# Mutating a minibinder against polyhydroxyalkanoic acid synthase

A lone phenylalanine sits among several methionines in a patch on polyhydroxyalkanoic acid synthase from Burkholderiales. This largely hydrophobic patch is the target of a 92-residue minibinder with four helices. All structures and binding outcomes described here come from computation, and none has been measured.

Target sequence: MSDVKFSQAHTLGLEKARELAKQWAEDSAKKMGLECKHTEGADQDTITFERMGVNGLMTVTGTSFDLDVKLGMMMKAFKPMIESEIAKNLGRIIDKASGKA

Starting binder: DELGGLSEEELERLLKRVFRKLKRLLKENFGFDSDNDDETFRNFVEVMKKYSRRDVEREAANFPKDDPFVRSFRRLMLKAVKVVKRLQKLRQ

The predicted pose of the binder on its target:
Amino acid sequence: MSDVKFSQAHTLGLEKARELAKQWAEDSAKKMGLECKHTEGADQDTITFERMGVNGLMTVTGTSFDLDVKLGMMMKAFKPMIESEIAKNLGRIIDKASGKA
Amino acid sequence: DELGGLSEEELERLLKRVFRKLKRLLKENFGFDSDNDDETFRNFVEVMKKYSRRDVEREAANFPKDDPFVRSFRRLMLKAVKVVKRLQKLRQ
């Protein structure tokens, strides 16, 4: 059972959304030390990510980003903070790629 | 032990200090930062009430023992469990 679920709809199509997900994974690896694995598919992509008590799955389709995160006991103590940060980070990347600059 | 002479108020202040140190470690190591301290602290206390020293040690054993973050976080979490258990005894 997940501790954090987040879903963000978009109209980018899979190819563009895949680019954003790749950027998110690279940023996450650099900033948070997350180990990420991106698997591309015909209809959707998945990105698994993990580091010390944070284990997650992002599913990327032509219309959505869906995020499911499990937290270990030590990280679960800080769930409200982690949930807020994850939501802000994904939203920021989507906003930037949507041409808000 | 070092907690035995502390009042409820002193234990509460200690718990908040430990919480702030843990938040600093998360910010420094994961970039997590939050303005939601009151909600997060209440969540922290509720989780600490449910876990034992053995639970913390069991989870920490899954991570590299030489990682400075792991060592510091484990030490502070163990202290938090101890303080919360002491507070529970005083309040019952």

The phenylalanine, target F78, lies in a helical stretch with M73, M74, M75 and M81, while target M52 occupies a nearby loop. Each mutant is made from and compared with the baseline, the best design so far.

## F32K/M77A

Binder F32, in a loop, lies against target M32, M81, I82 and E85, and binder M77 in helix 4 meets target M74. Replacing both is predicted to be harmful. The lysine finds no lasting partner and the alanine hardly reaches M74. Lost hydrophobic packing is the likely cause, though either mutation could be responsible.

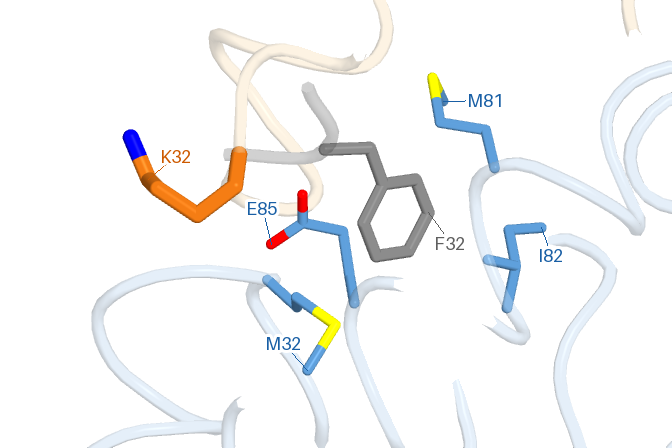
Binder F32K, with the old side chain in gray, the new one in orange, and target M32, M81, I82 and E85 in blue. Only one of the repeated predictions is pictured each time, with dashes for its possible hydrogen bonds; some don't hold up in repeat predictions, and the text doesn't count them.

## E39D/F44N

In binder helix 2, E39 touches target P80, while F44 rests on target F78 and shares a backbone hydrogen bond with target A77. This pair is predicted to be very harmful. Binder N44 still meets F78, but the other contacts disappear, as do the hydrogen bonds from binder N43 to the target backbone. Helix 2 probably sits less securely.

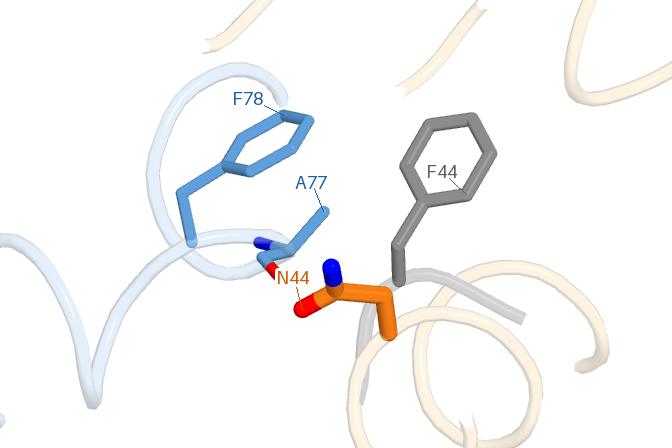
Binder F44N beside target A77 and F78.

## F44R/V56I

Binder F44, the partner of target A77 and F78, now becomes arginine. In helix 3, V56, which only grazes target M73 and M74, becomes isoleucine. The mutations are predicted to be harmless, and without a gain the baseline stays.

Binder R44 lies along A77 and F78 and hydrogen bonds to the A77 backbone, while I56 reaches both methionines. Arginine's long hydrocarbon stem may partly substitute for the ring.

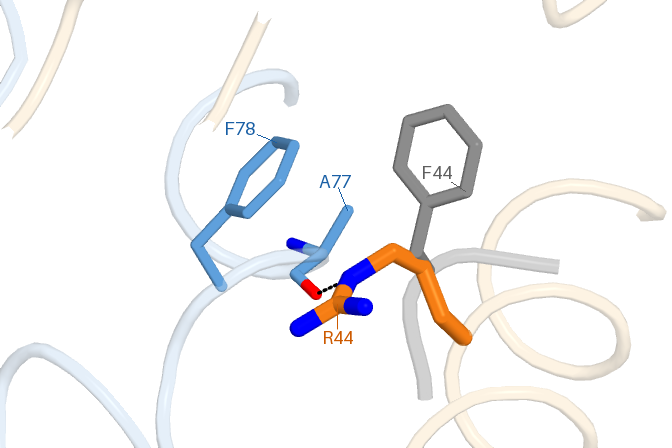
Binder F44R with target A77 and F78.

## L22M/F69M

Binder L22 in helix 1 touches target F78, and binder F69 in helix 4 touches target M52 and M75. Methionine at both positions is predicted to be harmless, but is not kept. Only the M75 contact goes, suggesting that a flexible hydrophobic chain can serve at either position.

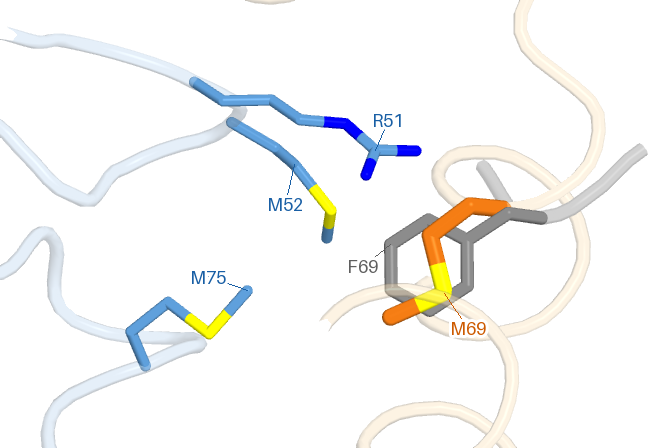
Binder F69M near target R51, M52 and M75.

## N29K/N43D

Binder N29 in helix 1 hydrogen bonds through its backbone to target R51. Binder N43 in helix 2 bonds to the backbone of target K76 and A77 and rests on P80. The predicted effect of these mutations is severely harmful.

Binder K29 brings a positive charge close to R51, while D43 loses both hydrogen bonds and scarcely meets P80. Unlike asparagine, a charged aspartate cannot donate a hydrogen bond to a backbone carbonyl. That loss and the repulsion may both contribute.

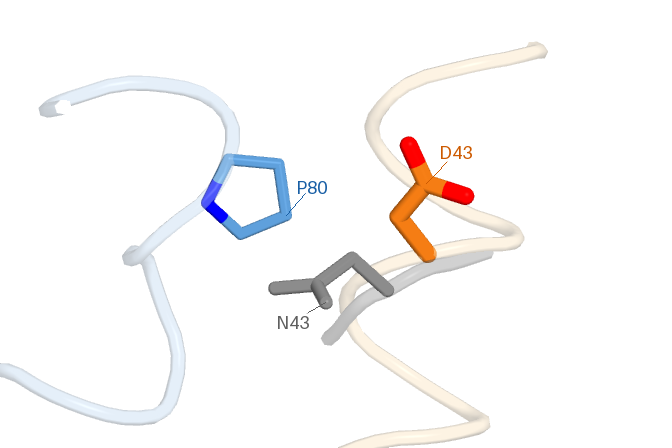
Binder N43D near target P80, with the old binder laid onto the new pose.

## L22Q/F30Y

Along binder helix 1, L22 contacts target F78, and F30 contacts target R51 and M75. These more polar replacements are predicted to be harmless, leaving the baseline in place. The packing survives, and binder Y30 adds a hydrogen bond to the backbone of target M52. A new bond need not bring a net gain, perhaps because polar groups give up water to form it.

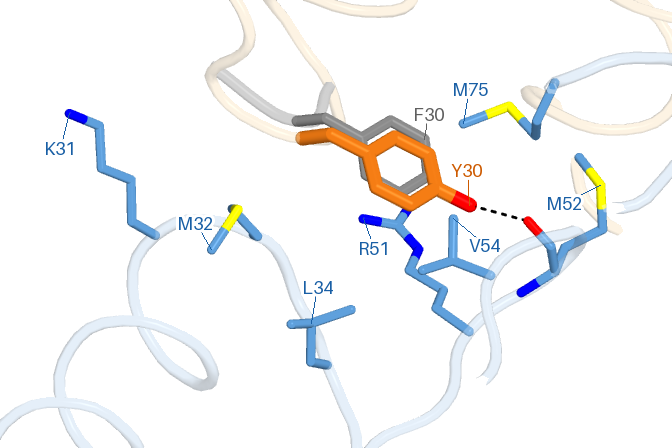
Binder F30Y among target residues including R51, M52 and M75.

## F32L/M77Y

Binder F32, against target M32, M81, I82 and E85, shrinks to leucine, and binder M77, against target M74, grows to tyrosine. The combination is predicted to be helpful and becomes the baseline.

The leucine keeps all its partners except M32. The tyrosine spreads over target M74, A77 and F78 and hydrogen bonds to the backbone of target M73. Binder F30 also gains target M32, M52 and V54, although a few contacts with F78 and M81 lapse elsewhere. Tyrosine's reach is a plausible explanation, but neither mutation is tested alone.

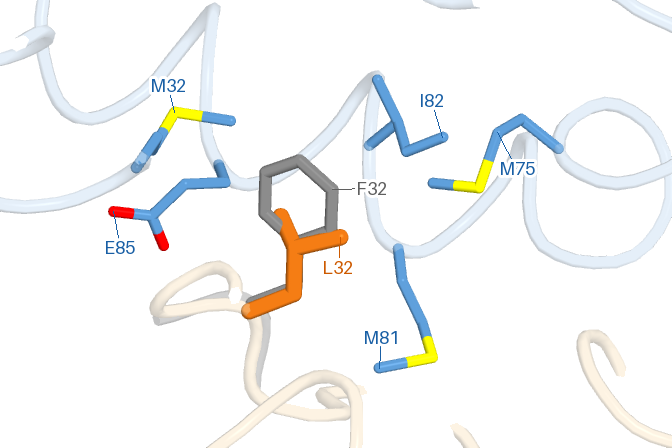
Binder F32L with target M32, M75, M81, I82 and E85.

## F30M/D35E

Binder F30 now contacts target M32, R51, M52, V54 and M75. In the following loop, binder D35 hydrogen bonds to target S84 and forms a salt bridge with K88. Changing both is predicted to be helpful, so these mutations join F32L/M77Y in the baseline.

Binder M30 retains only target M32 and R51, and E35 only the salt bridge. Elsewhere, binder L26 regains target M81 and binder F63 reaches target M74. The contacts at the mutated positions do not explain the improvement.

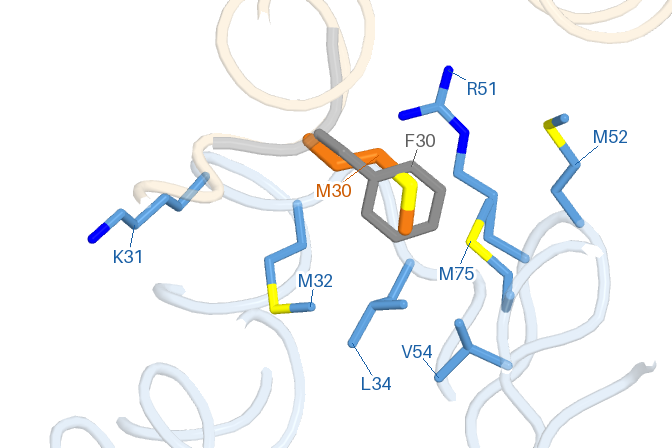
Binder F30M near target M32, R51, M52, V54 and M75.

## D55I/Y77L

Binder D55 in helix 3 touches target M73, while binder Y77 bonds to that residue's backbone and covers target M74 and A77. This mutant's changes are predicted to be very harmful.

The isoleucine still meets M73, but the leucine keeps only M74. Binder E59 also loses its bond to the M73 backbone, although binder Y51 gains one. Removing the tyrosine may unsettle this region, and a cost from D55I cannot be excluded.

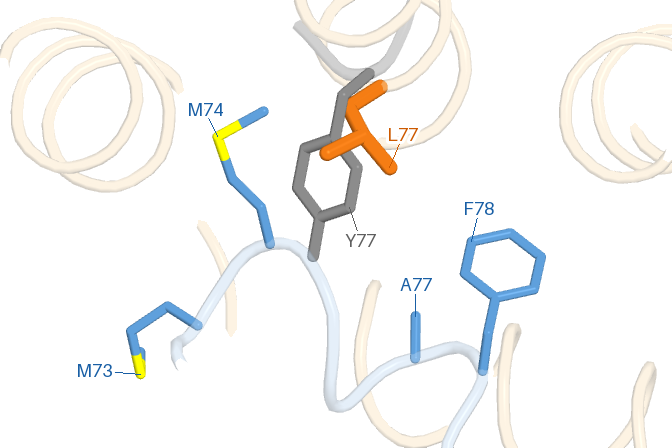
Binder Y77L beside target M73, M74, A77 and F78.

## K23Y/N43Q

Binder K23 in helix 1 leans on target M81, and binder N43 holds the backbone of target K76 and A77 while touching P80. Together, the mutations are predicted to be highly harmful. The mutant cannot be placed reliably on the target, so its contacts are unknown. Glutamine's extra length might misplace the amide, or the tyrosine might crowd the interface.

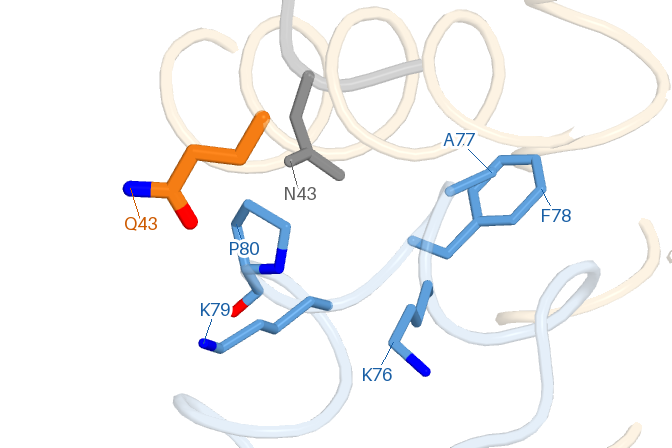
Binder N43Q near target K76, A77 and P80, with the mutant laid onto the earlier design's pose.

## L26N/V56E

Binder L26 in helix 1 nestles among target M75, F78 and M81, and binder V56 now meets target M74. Making both polar is predicted to be harmful. The asparagine only brushes leucine's former partners, and the glutamate leaves M74 for a faint touch on target M73. Both side chains probably suit this greasy surface poorly.

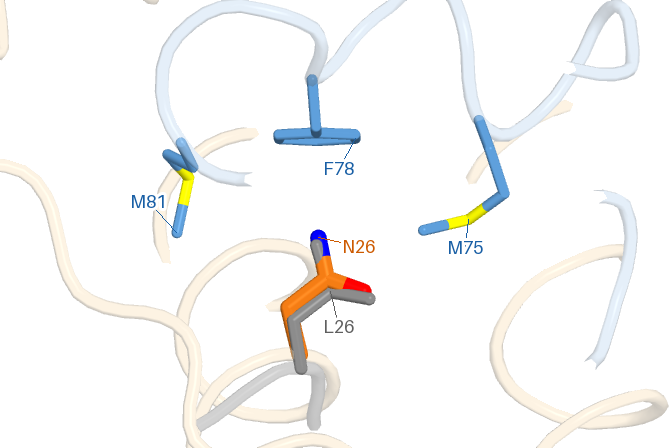
Binder L26N facing target M75, F78 and M81.

## L32I/V47F

In the baseline, binder L32 touches target I82 and E85, and V47 in binder helix 2 touches target K76 and A77. Although both positions stay hydrophobic, the change is predicted to be harmful.

The isoleucine adds target M32 and M81, and the phenylalanine keeps valine's partners. However, the salt bridge to target K88 goes, binder L26 leaves M81, and binder F63 leaves target M74. The new shapes may shift the binder at the expense of other contacts.

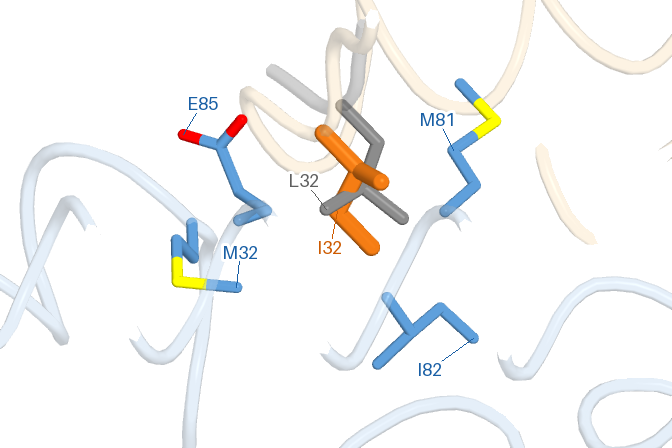
Binder L32I with target M32, M81, I82 and E85.

## L32Y/Y77I

Tyrosine replaces binder L32, next to target I82 and E85, while isoleucine replaces binder Y77, the partner of target M73, M74 and A77. The result is predicted to be harmful. Binder Y32 adds target M32 and M81, but I77 keeps only M74, and binder M30 loses target M32. Wider contact in the loop apparently fails to offset the losses.

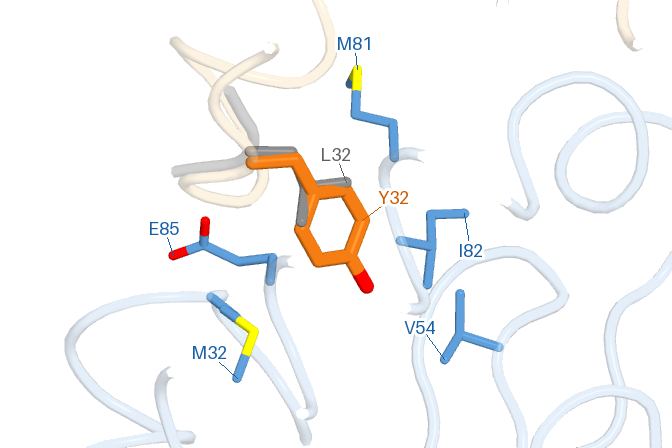
Binder L32Y among target M32, V54, M81, I82 and E85.

## E39K/V56P

Binder E39 rests on target P80, and binder V56 on target M74. Reversing the first residue's charge and making the second proline is predicted to be harmful. The lysine hardly reaches P80, and the proline meets target M73 instead. Binder D55 and E59 also lose packing contacts, suggesting that proline, which lacks a backbone NH, disturbs helix 3.

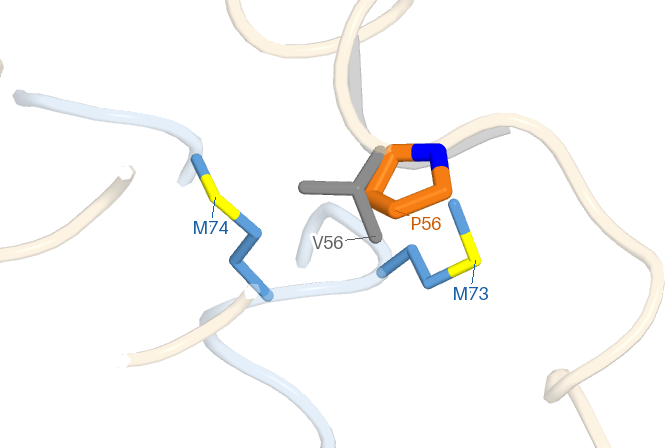
Binder V56P beside target M73 and M74.

## F19Y/F73H

Binder F19 in helix 1 meets target F78, while binder F73 in helix 4 spans target M52, M74, M75 and F78. More polar rings here are predicted to be harmful. The tyrosine keeps F78, but the histidine loses both M75 and F78. Its smaller, less hydrophobic ring probably fills this space less well, though F19Y may share the cost.

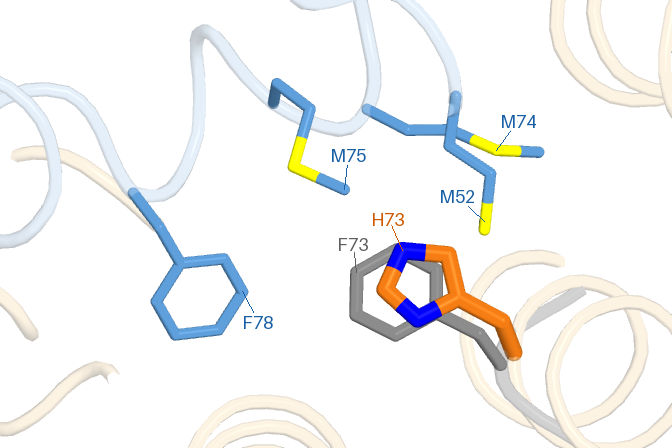
Binder F73H against target M52, M74, M75 and F78.

## E59D/Y77M

Binder E59 in helix 3 lies against target G72, M73 and M74 and bonds to the backbone of both methionines. Binder Y77 also bonds to M73 and covers target M74 and A77. Mutating the two is predicted to be harmful.

Both bonds to M73 vanish. The aspartate keeps its M74 bond but loses G72, and the new methionine touches target M74 and F78. Glutamate probably caps exposed NH groups at the start of the target helix, which aspartate may be too short to do fully.

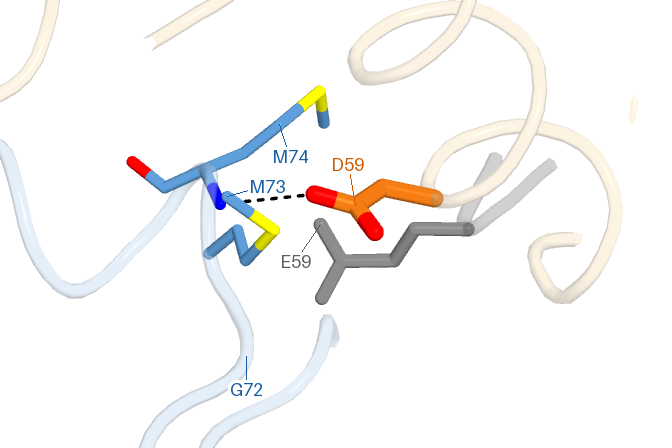
Binder E59D next to target G72, M73 and M74.

## Y51F/F63M

In the binder's loops, Y51 touches target M73, and F63 touches target M52, G53 and M74. These mutations are predicted to be harmless, and the baseline is retained. Binder F51 adds target K76, while M63 keeps both methionines, so hydrophobic coverage seems sufficient. Binder Y77 loses its hydrogen bond to M73, suggesting that this bond alone is dispensable.

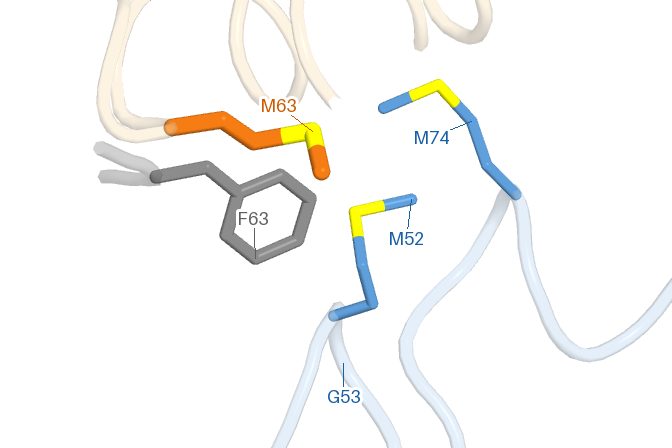
Binder F63M with target M52, G53 and M74.

## F30M/F32L/D35E/M77Y

The best design carries F32L/M77Y and F30M/D35E and is predicted to be far better than the starting binder. Its interface is modelled with confidence.

Final binder: DELGGLSEEELERLLKRVFRKLKRLLKENMGLDSENDDETFRNFVEVMKKYSRRDVEREAANFPKDDPFVRSFRRLYLKAVKVVKRLQKLRQ

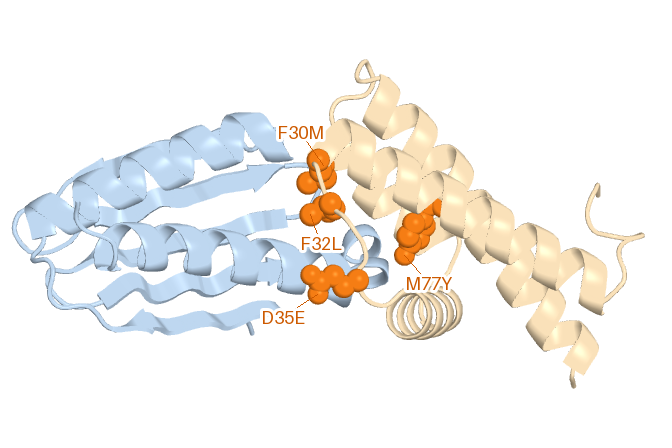
The whole final complex, with the target in pale blue, the binder in pale orange and the side chains that differ from the start as orange spheres.

## What the target wants from a binder

The predictions favor a hydrophobic surface around target F78 and its neighboring methionines, edged by polar groups that reach the target backbone. Because the mutations come in pairs, preferences at single positions remain inferences.

On the binder, the central packing comes from F19, L22, L26, F44 and F73, with L26 and F73 apparently best left nonpolar. Tyrosine is favored at position 77, beside target M74 and A77, since every mutant that replaces it fares worse. Binder N43 and E59 supply hydrogen bonds to the target backbone and seem to need both their chemistry and their length. At the rim, the favored binder combination is M30, L32 and E35, the last paired with target K88.

Other binder positions allow some latitude: methionine or glutamine at 22, arginine at 44, phenylalanine at 51, isoleucine at 56, and methionine at 63 or 69. The predictions argue against lysine near target R51, short polar side chains at binder 26 or 44, glutamate or proline at 56, and even conservative substitutions at 43 or 59. They also discourage reshaping or enlarging a side chain when its new contacts come at the cost of the surrounding fit.